Fitting a Nanobody to a Helical Face of a DUF982 Protein

A surface of small nonpolar side chains, edged with long charged ones, poses a chemical problem. A binder must cover the nonpolar part closely, while compensating any polar group that it strips of water. The helical site on this DUF982 domain-containing protein from Hyphomicrobiales was such a surface, and the binder was a nanobody (VHH).

Target sequence: MDYLHFFSPVRISRGQGHPVEEVDNVAEAMVFLRKWPTGRRGPVYQCALNCCAAALSGQMSAEEARKAFTGFARITRLLDDDMALPVAGENRADIYALRR

Starting nanobody: QVQLVESGGGLVQAGGSLRLSCAASGFTSTLMGRYWYRQAPGKEREWVAAIWIRIGITRYADSVKGRFTISRDNAKNTVYLQMNSLKPEDTAVYYCNVVLLSSDGDFYLYWGQGTQVTVSA

Computed backbone of the complex, before any changes:
Amino acid sequence: MDYLHFFSPVRISRGQGHPVEEVDNVAEAMVFLRKWPTGRRGPVYQCALNCCAAALSGQMSAEEARKAFTGFARITRLLDDDMALPVAGENRADIYALRR
Amino acid sequence: QVQLVESGGGLVQAGGSLRLSCAASGFTSTLMGRYWYRQAPGKEREWVAAIWIRIGITRYADSVKGRFTISRDNAKNTVYLQMNSLKPEDTAVYYCNVVLLSSDGDFYLYWGQGTQVTVSA
Repeated sequence: MDYLHFFSPVRISRGQGHPVEEVDNVAEAMVFLRKWPTGRRGPVYQCALNCCAAALSGQMSAEEARKAFTGFARITRLLDDDMALPVAGENRADIYALRR
Repeated sequence: QVQLVESGGGLVQAGGSLRLSCAASGFTSTLMGRYWYRQAPGKEREWVAAIWIRIGITRYADSVKGRFTISRDNAKNTVYLQMNSLKPEDTAVYYCNVVLLSSDGDFYLYWGQGTQVTVSA
């Protein structure tokens, strides 16, 4: 089974006291997502998970899955080198992407 | 600009049916998923159903499986929630949601204003 490697790793920072993690393929992204807290599995989480699952089944490319996983990591403020805050839609429910 | 318009709520007796609609417009990003959530008075908002547009996968909360069906009309950018065998416990404000992914890899979420569903005993 191919791990479906990313062109470049996604770098994850969980904050002080945690080492930076590099997620280098779709299988690793799926492992990360399946460990994500159950109470924080909102709509964006579900989209990222479904993209990674689709890539593993051959319905999407590894790079499409990387894009969705990176977007999930950005909105949850996990990217190590990304100083940009998530861009909200027109309402204040972006927090729900992180928490339900 | 993105707009979501919910409709179809109302008052119904237990055992009855309702069909909710959510029309979406004004977006240029890739449509990733459509969700229904609900919130009863004094309770947290809870997920009900989802459809992932690209591959047509649907998912349901255990409390509504077998009674509720999510479907879509892509020509109208509209999703529906068919609610059968309604119970008083289904009484809530129902919210639709759209998840978009931009070409730059940013997710955007938009929520509707909600539609009231009331199921009387």

Residues are numbered sequentially along each chain, not by an antibody convention. All structures and all verdicts on binding came from computation, not experiment.

At the start, the nanobody's CDR3 residue Phe107 lay against target Val44, Cys47, Ala68, Gly71 and Phe72, with binder Leu101 alongside on target Lys67 and Ala68. CDR1 and CDR2 extended the contact from target Pro43 to Glu64. Each variant was built on, and compared with, the best design so far, called the template.

Variant 1. With N97D+L109K, the modelled interface deteriorated sharply. Both swaps lay in CDR3, where Asn97 had grazed target Pro43 and Leu109 had rested on Pro43 and Val44. No reliable pose emerged for the variant. Two charges beside a nonpolar patch would be costly to dehydrate, a plausible cause, and the starting design remained the template.

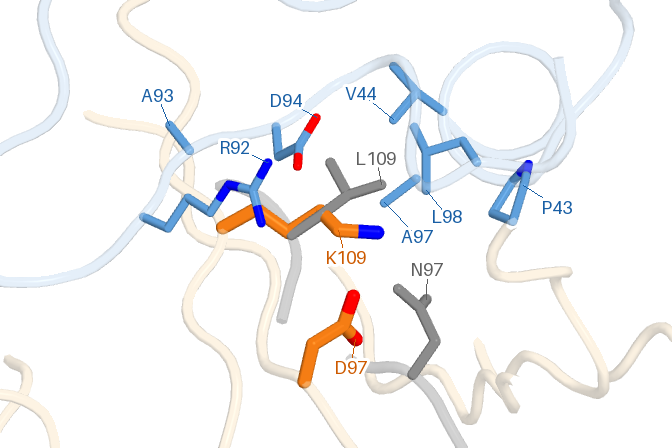
Binder swaps N97D+L109K are shown with target residues including Pro43 and Val44, with old side chains gray, new ones orange and target residues blue. Dashes in these pictures mark polar contacts in a single prediction; only those that persist from model to model count as bonds in the text.

Variant 2. With D106Y+Y110N, the modelled interface improved. In CDR3, Asp106 had formed a salt bridge with target Arg74, and Tyr106 lay against that arginine instead. An aromatic ring can cover an arginine's flat guanidinium group or its aliphatic stem, which may be worth more than an exposed ion pair. Binder position 110 gave up target Glu90 and only brushed Asn91. Also lost were binder Ser102's backbone hydrogen bond to target Lys67 and binder Trp111's contact with target Tyr96. The pair entered the template, with neither swap separately credited.

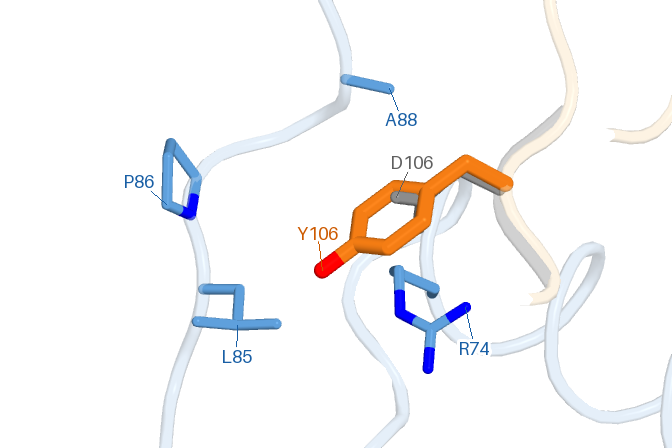
Binder swap D106Y is shown with target Arg74, Leu85, Pro86 and Ala88.

Variant 3. Y106F+N110P was far inferior by the score. Binder Tyr106 had covered target Arg74 and Asn110 had skimmed Asn91, but the variant could not be placed with confidence. Phenylalanine removes only a hydroxyl, whereas proline restricts the backbone and removes its amide hydrogen. Distortion of CDR3 was thus the likelier explanation, though untested, and neither swap was kept.

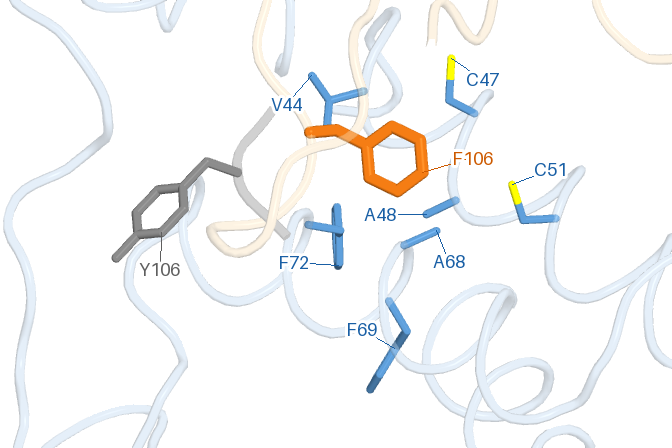
Binder swap Y106F, laid onto the template's pose, is shown with target residues including Val44, Cys47 and Phe72.

Variant 4. R34V+D104G gave an interface superior by the score. CDR1 position 34 had no consistent target contact as arginine or valine, and CDR3 position 104 stayed at the fringe of target Arg74. The pose shifted, separating binder Met32 from target Cys47 and binder Val99 from target Pro43. These contacts did not explain the gain, although glycine may have let the loop settle more comfortably. This variant became the template.

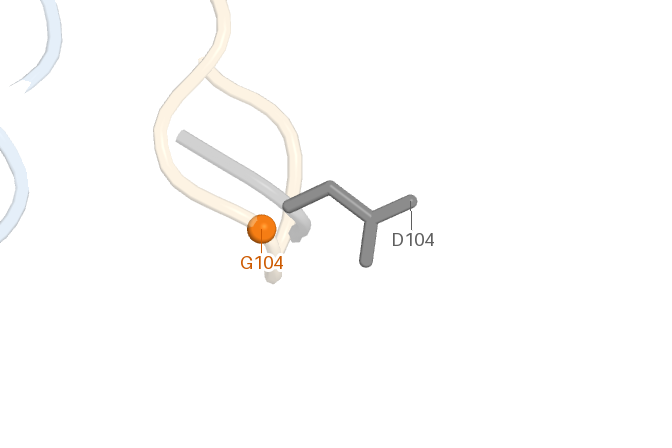
Binder swap D104G is shown, with no target residue near enough to be drawn.

Variant 5. The modelled interface deteriorated greatly with Y35K+I55W. In the template, CDR1's Tyr35 lay on target Pro43 and CDR2's Ile55 on target Asn50; the variant had no dependable pose. Aromatic rings pair well with proline, and lysine offers no comparable flat face. Tryptophan may also have crowded Asn50. The template stood.

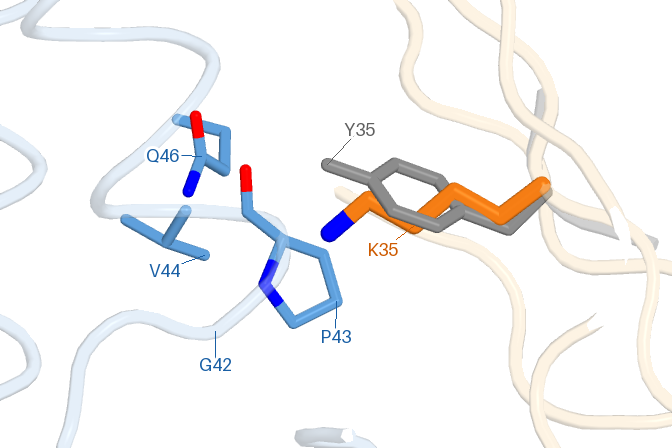
Binder swap Y35K, laid onto the template's pose, is shown with target Gly42, Pro43, Val44 and Gln46.

Variant 6. S102E+S103D proved inferior by the score. Both CDR3 serines had only grazed target Lys67. Glu102 did no more, but Asp103 formed a salt bridge with it, and binder Gly104 gained a backbone hydrogen bond to target Arg74. Meanwhile, binder Phe107 lost target Phe72. The new polar links apparently did not repay the lost aromatic contact, and the swaps were dropped.

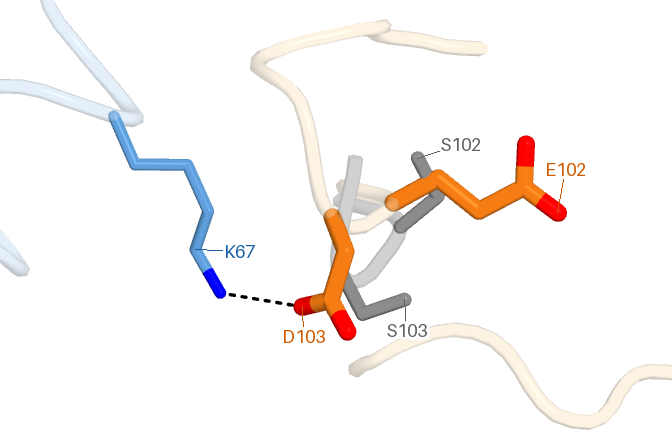
Binder swaps S102E+S103D are shown with target Lys67.

Variant 7. Under S103Q+G105P, the modelled interface deteriorated severely. Binder Ser103 had been marginal to target Lys67, whereas the backbone of binder Gly105 had hydrogen-bonded to target Arg74. No credible pose was found. Proline, the most constrained residue, may have prevented a turn that glycine allowed. The template was unchanged.

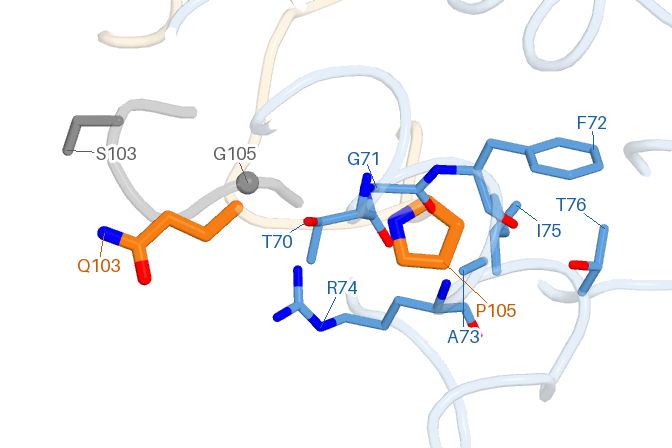
Binder swaps G105P+S103Q, laid onto the template's pose, are shown with target Thr70 through Thr76.

Variant 8. By the score, S102N+G105H was much inferior. Binder Ser102's light touch on target Lys67 and Gly105's bond to target Arg74 gave way to an uncertain placement. Histidine lacks proline's constraint, so perhaps any side chain at 105 crowded the loop, although Asn102 could have contributed. Both swaps were discarded.

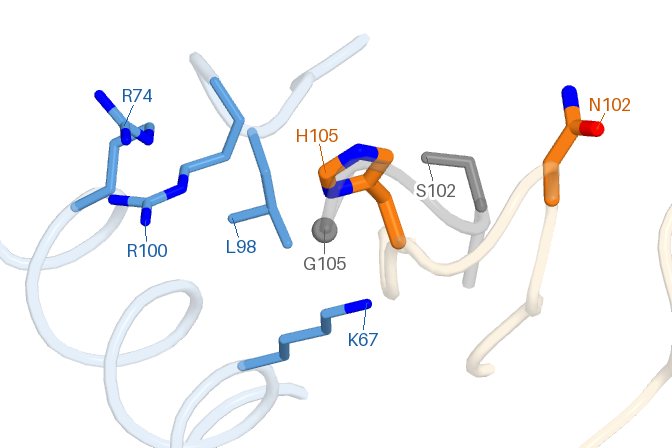
Binder swaps G105H+S102N are shown with target Lys67, Arg74, Leu98 and Arg100.

Variant 9. Y35A+R54Y caused the modelled interface to deteriorate markedly. Binder Ala35 no longer held target Pro43, as the tyrosine had. In CDR2, Tyr54 kept Arg54's contact with target Met60 but not its salt bridge to Glu64. The pose moved, and binder Phe107 left target Phe72. Removing the ring at 35 may have removed a support for the whole pose, though the two swaps could not be separated. The template was retained.

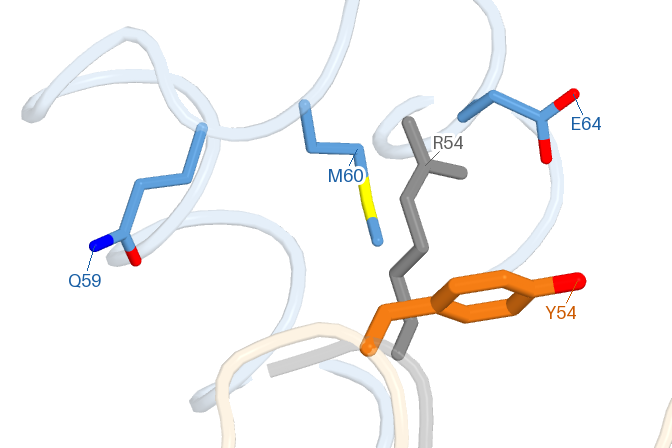
Binder swap R54Y is shown with target Gln59, Met60 and Glu64.

Variant 10. With I55L+G105L, the modelled interface deteriorated steeply. Binder Ile55 had lain on target Asn50 and Gly105 had bonded to target Arg74, but the variant's position could not be established. Exchanging isoleucine for leucine alters only the branching, so suspicion fell mainly on the lost glycine. Neither swap went forward.

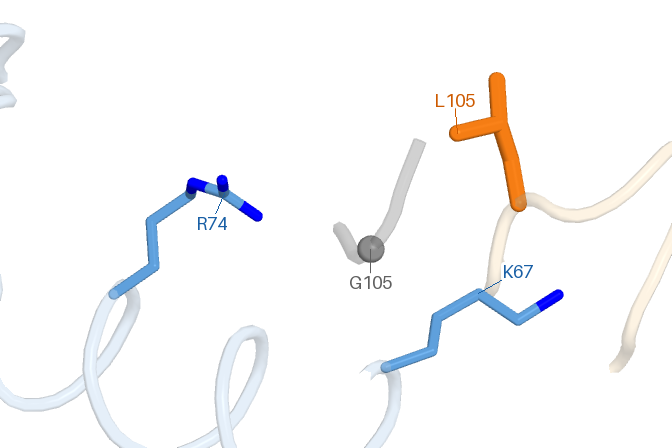
Binder swap G105L, laid onto the template's pose, is shown with target Lys67 and Arg74.

Variant 11. N97S+Y106W was inferior by the score. Binder Trp106 still covered target Arg74 and also reached Leu85, while binder Gly104 gained a backbone hydrogen bond to Arg74. Binder position 97, now serine, lost its faint contact with target Pro43. The added contacts left the decline unexplained, and the template kept Asn97 and Tyr106.

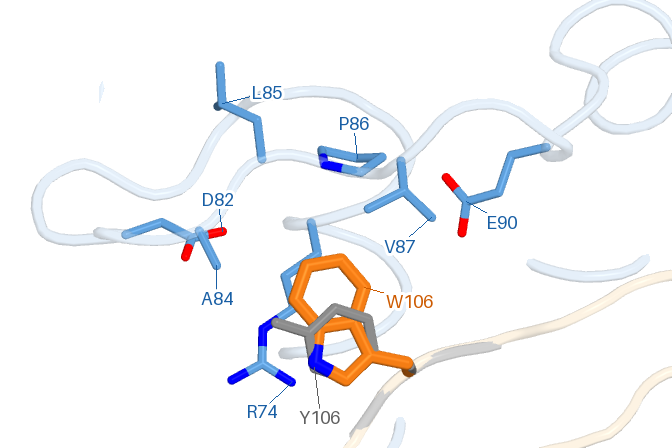
Binder swap Y106W is shown with target residues including Arg74, Leu85 and Pro86.

Variant 12. The modelled interface deteriorated with S102L+Y108V. In CDR3, Leu102 skimmed target Lys67 just as serine had, and position 108 made no lasting target contact before or after. Backbone hydrogen bonds appeared from binder Gly104 to target Arg74 and from binder Gly105 to target Gly71. The contacts offered no reason for the loss; Tyr108 may have supported the loop internally. The swaps were set aside.

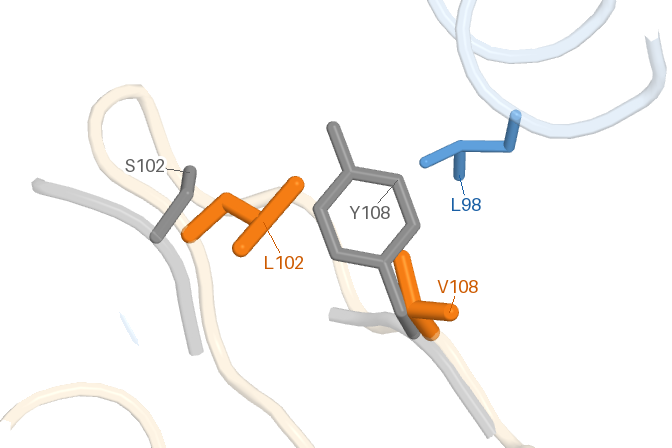
Binder swaps Y108V+S102L, with the template laid onto the new pose, are shown with target Leu98.

Variant 13. W52L+Y106S fell far below the template by the score. CDR2's Trp52 had spanned target Gln46, Cys47 and Asn50, but leucine reached only Asn50, and binder Ser106 scarcely met target Arg74. The pose shifted, bringing binder Met32 onto target Cys47 and binder Tyr37 and Asn97 onto target Pro43. Binder Arg54, Ile55 and Leu109 lost target Met60, Asn50 and Pro43, respectively. The new contacts seemingly could not replace two broad rings, and the template stayed.

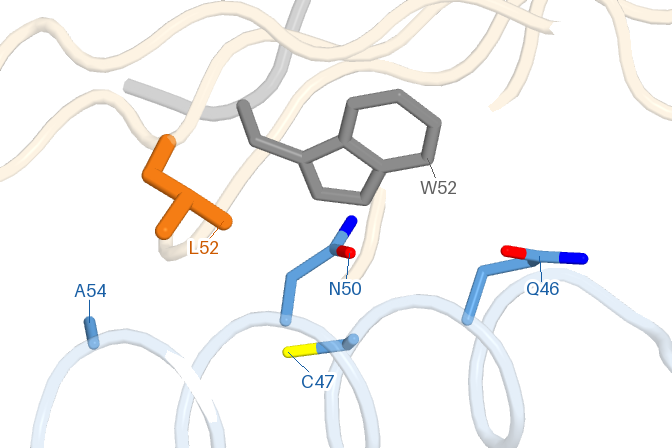
Binder swap W52L is shown with target Gln46, Cys47, Asn50 and Ala54.

Variant 14. On making Y35E+I57R, the modelled interface deteriorated heavily. Binder Tyr35 had covered target Pro43, while CDR2's Ile57 had no regular target contact; the variant yielded no trustworthy pose. Positive, small and negative replacements at 35 had now all accompanied large losses, suggesting that the tyrosine itself mattered. The pair was not adopted.

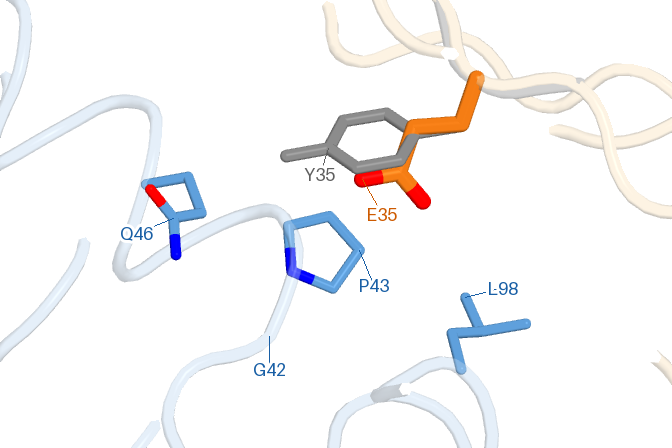
Binder swap Y35E, laid onto the template's pose, is shown with target Gly42, Pro43, Gln46 and Leu98.

Variant 15. I57V+S102W was greatly inferior by the score. Binder Ile57 had not engaged the target steadily and Ser102 had only brushed target Lys67, yet the variant could not be positioned reliably. Such sparse contacts explained little, though a bulky indole may have disturbed CDR3. The template remained in place.

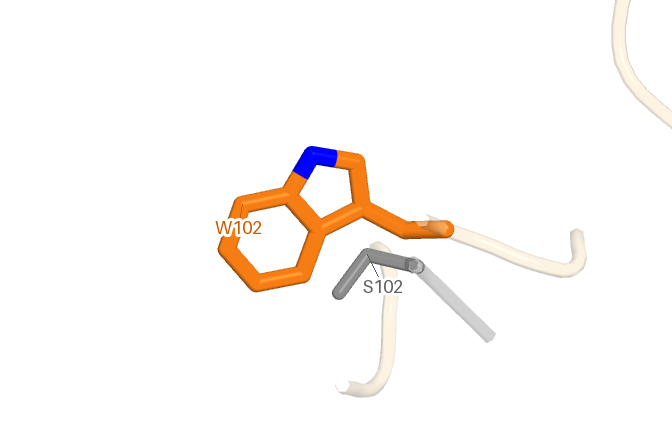
Binder swap S102W is laid onto the template's pose, with no target residue near enough to be drawn.

Variant 16. With R54V+N110Y, the modelled interface improved. Binder Val54 kept the contact with target Met60 and gave up arginine's salt bridge to Glu64. Binder position 110 returned to its original tyrosine, with no consistent target contact before or after. A compact nonpolar side chain may suit methionine, and Tyr110 may have steadied CDR3, but their shares were unresolved. Both swaps were kept.

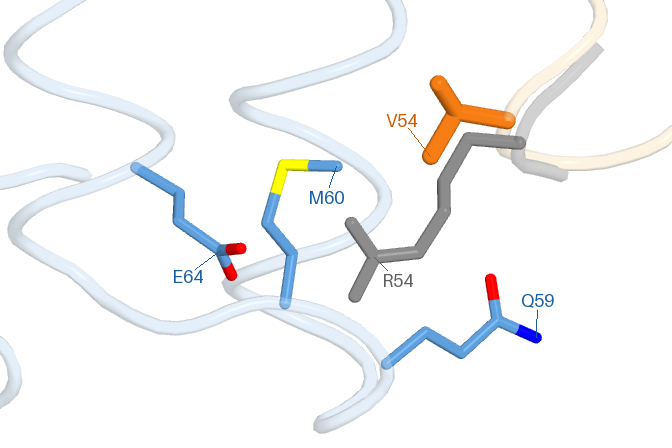
Binder swap R54V is shown with target Gln59, Met60 and Glu64.

Variant 16 was the best design overall, differing from the start by R34V+R54V+D104G+D106Y. It was far superior to the starting design by the score, and its interface was predicted with confidence.

Final nanobody: QVQLVESGGGLVQAGGSLRLSCAASGFTSTLMGVYWYRQAPGKEREWVAAIWIVIGITRYADSVKGRFTISRDNAKNTVYLQMNSLKPEDTAVYYCNVVLLSSGGYFYLYWGQGTQVTVSA

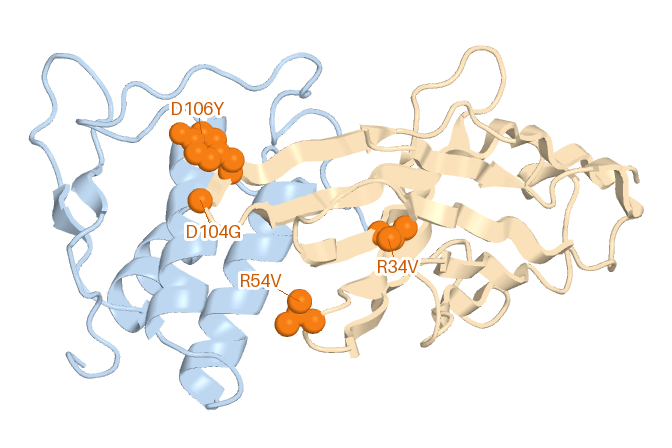
The whole final complex is shown with the target pale blue, the binder pale orange and side chains that differ from the start as orange spheres.

Because every variant carried two swaps, preferences at single positions remained inferences. The predictions favored a nonpolar center, with binder Phe107 on target Val44, Cys47, Ala68, Gly71 and Phe72. Around it, binder Val99 met target Cys47, Leu101 met Lys67 and Ala68, and Leu109 met Pro43 and Val44. Broad aromatic side chains were favored at binder 35, where tyrosine covered target Pro43 and Cys47 and hydrogen-bonded to the Pro43 backbone, and at binder 52, where tryptophan spanned target Gln46, Cys47 and Asn50.

At the rim, the predictions favored binder Gly105 and Tyr106 for target Arg74, and branched nonpolar side chains at binder 54 and 55 for target Met60 and Asn50. The final model also placed binder Trp47 against target Arg99 and hydrogen-bonded binder Arg59 to target Gln46, though neither position was varied. The predictions disfavored new charges beside target Pro43, side chains at binder 105, proline at 110, and smaller residues at 35 or 52. Salt bridges appeared dispensable: both original ones were lost as the modelled interface improved, and a new one to target Lys67 came with a decline.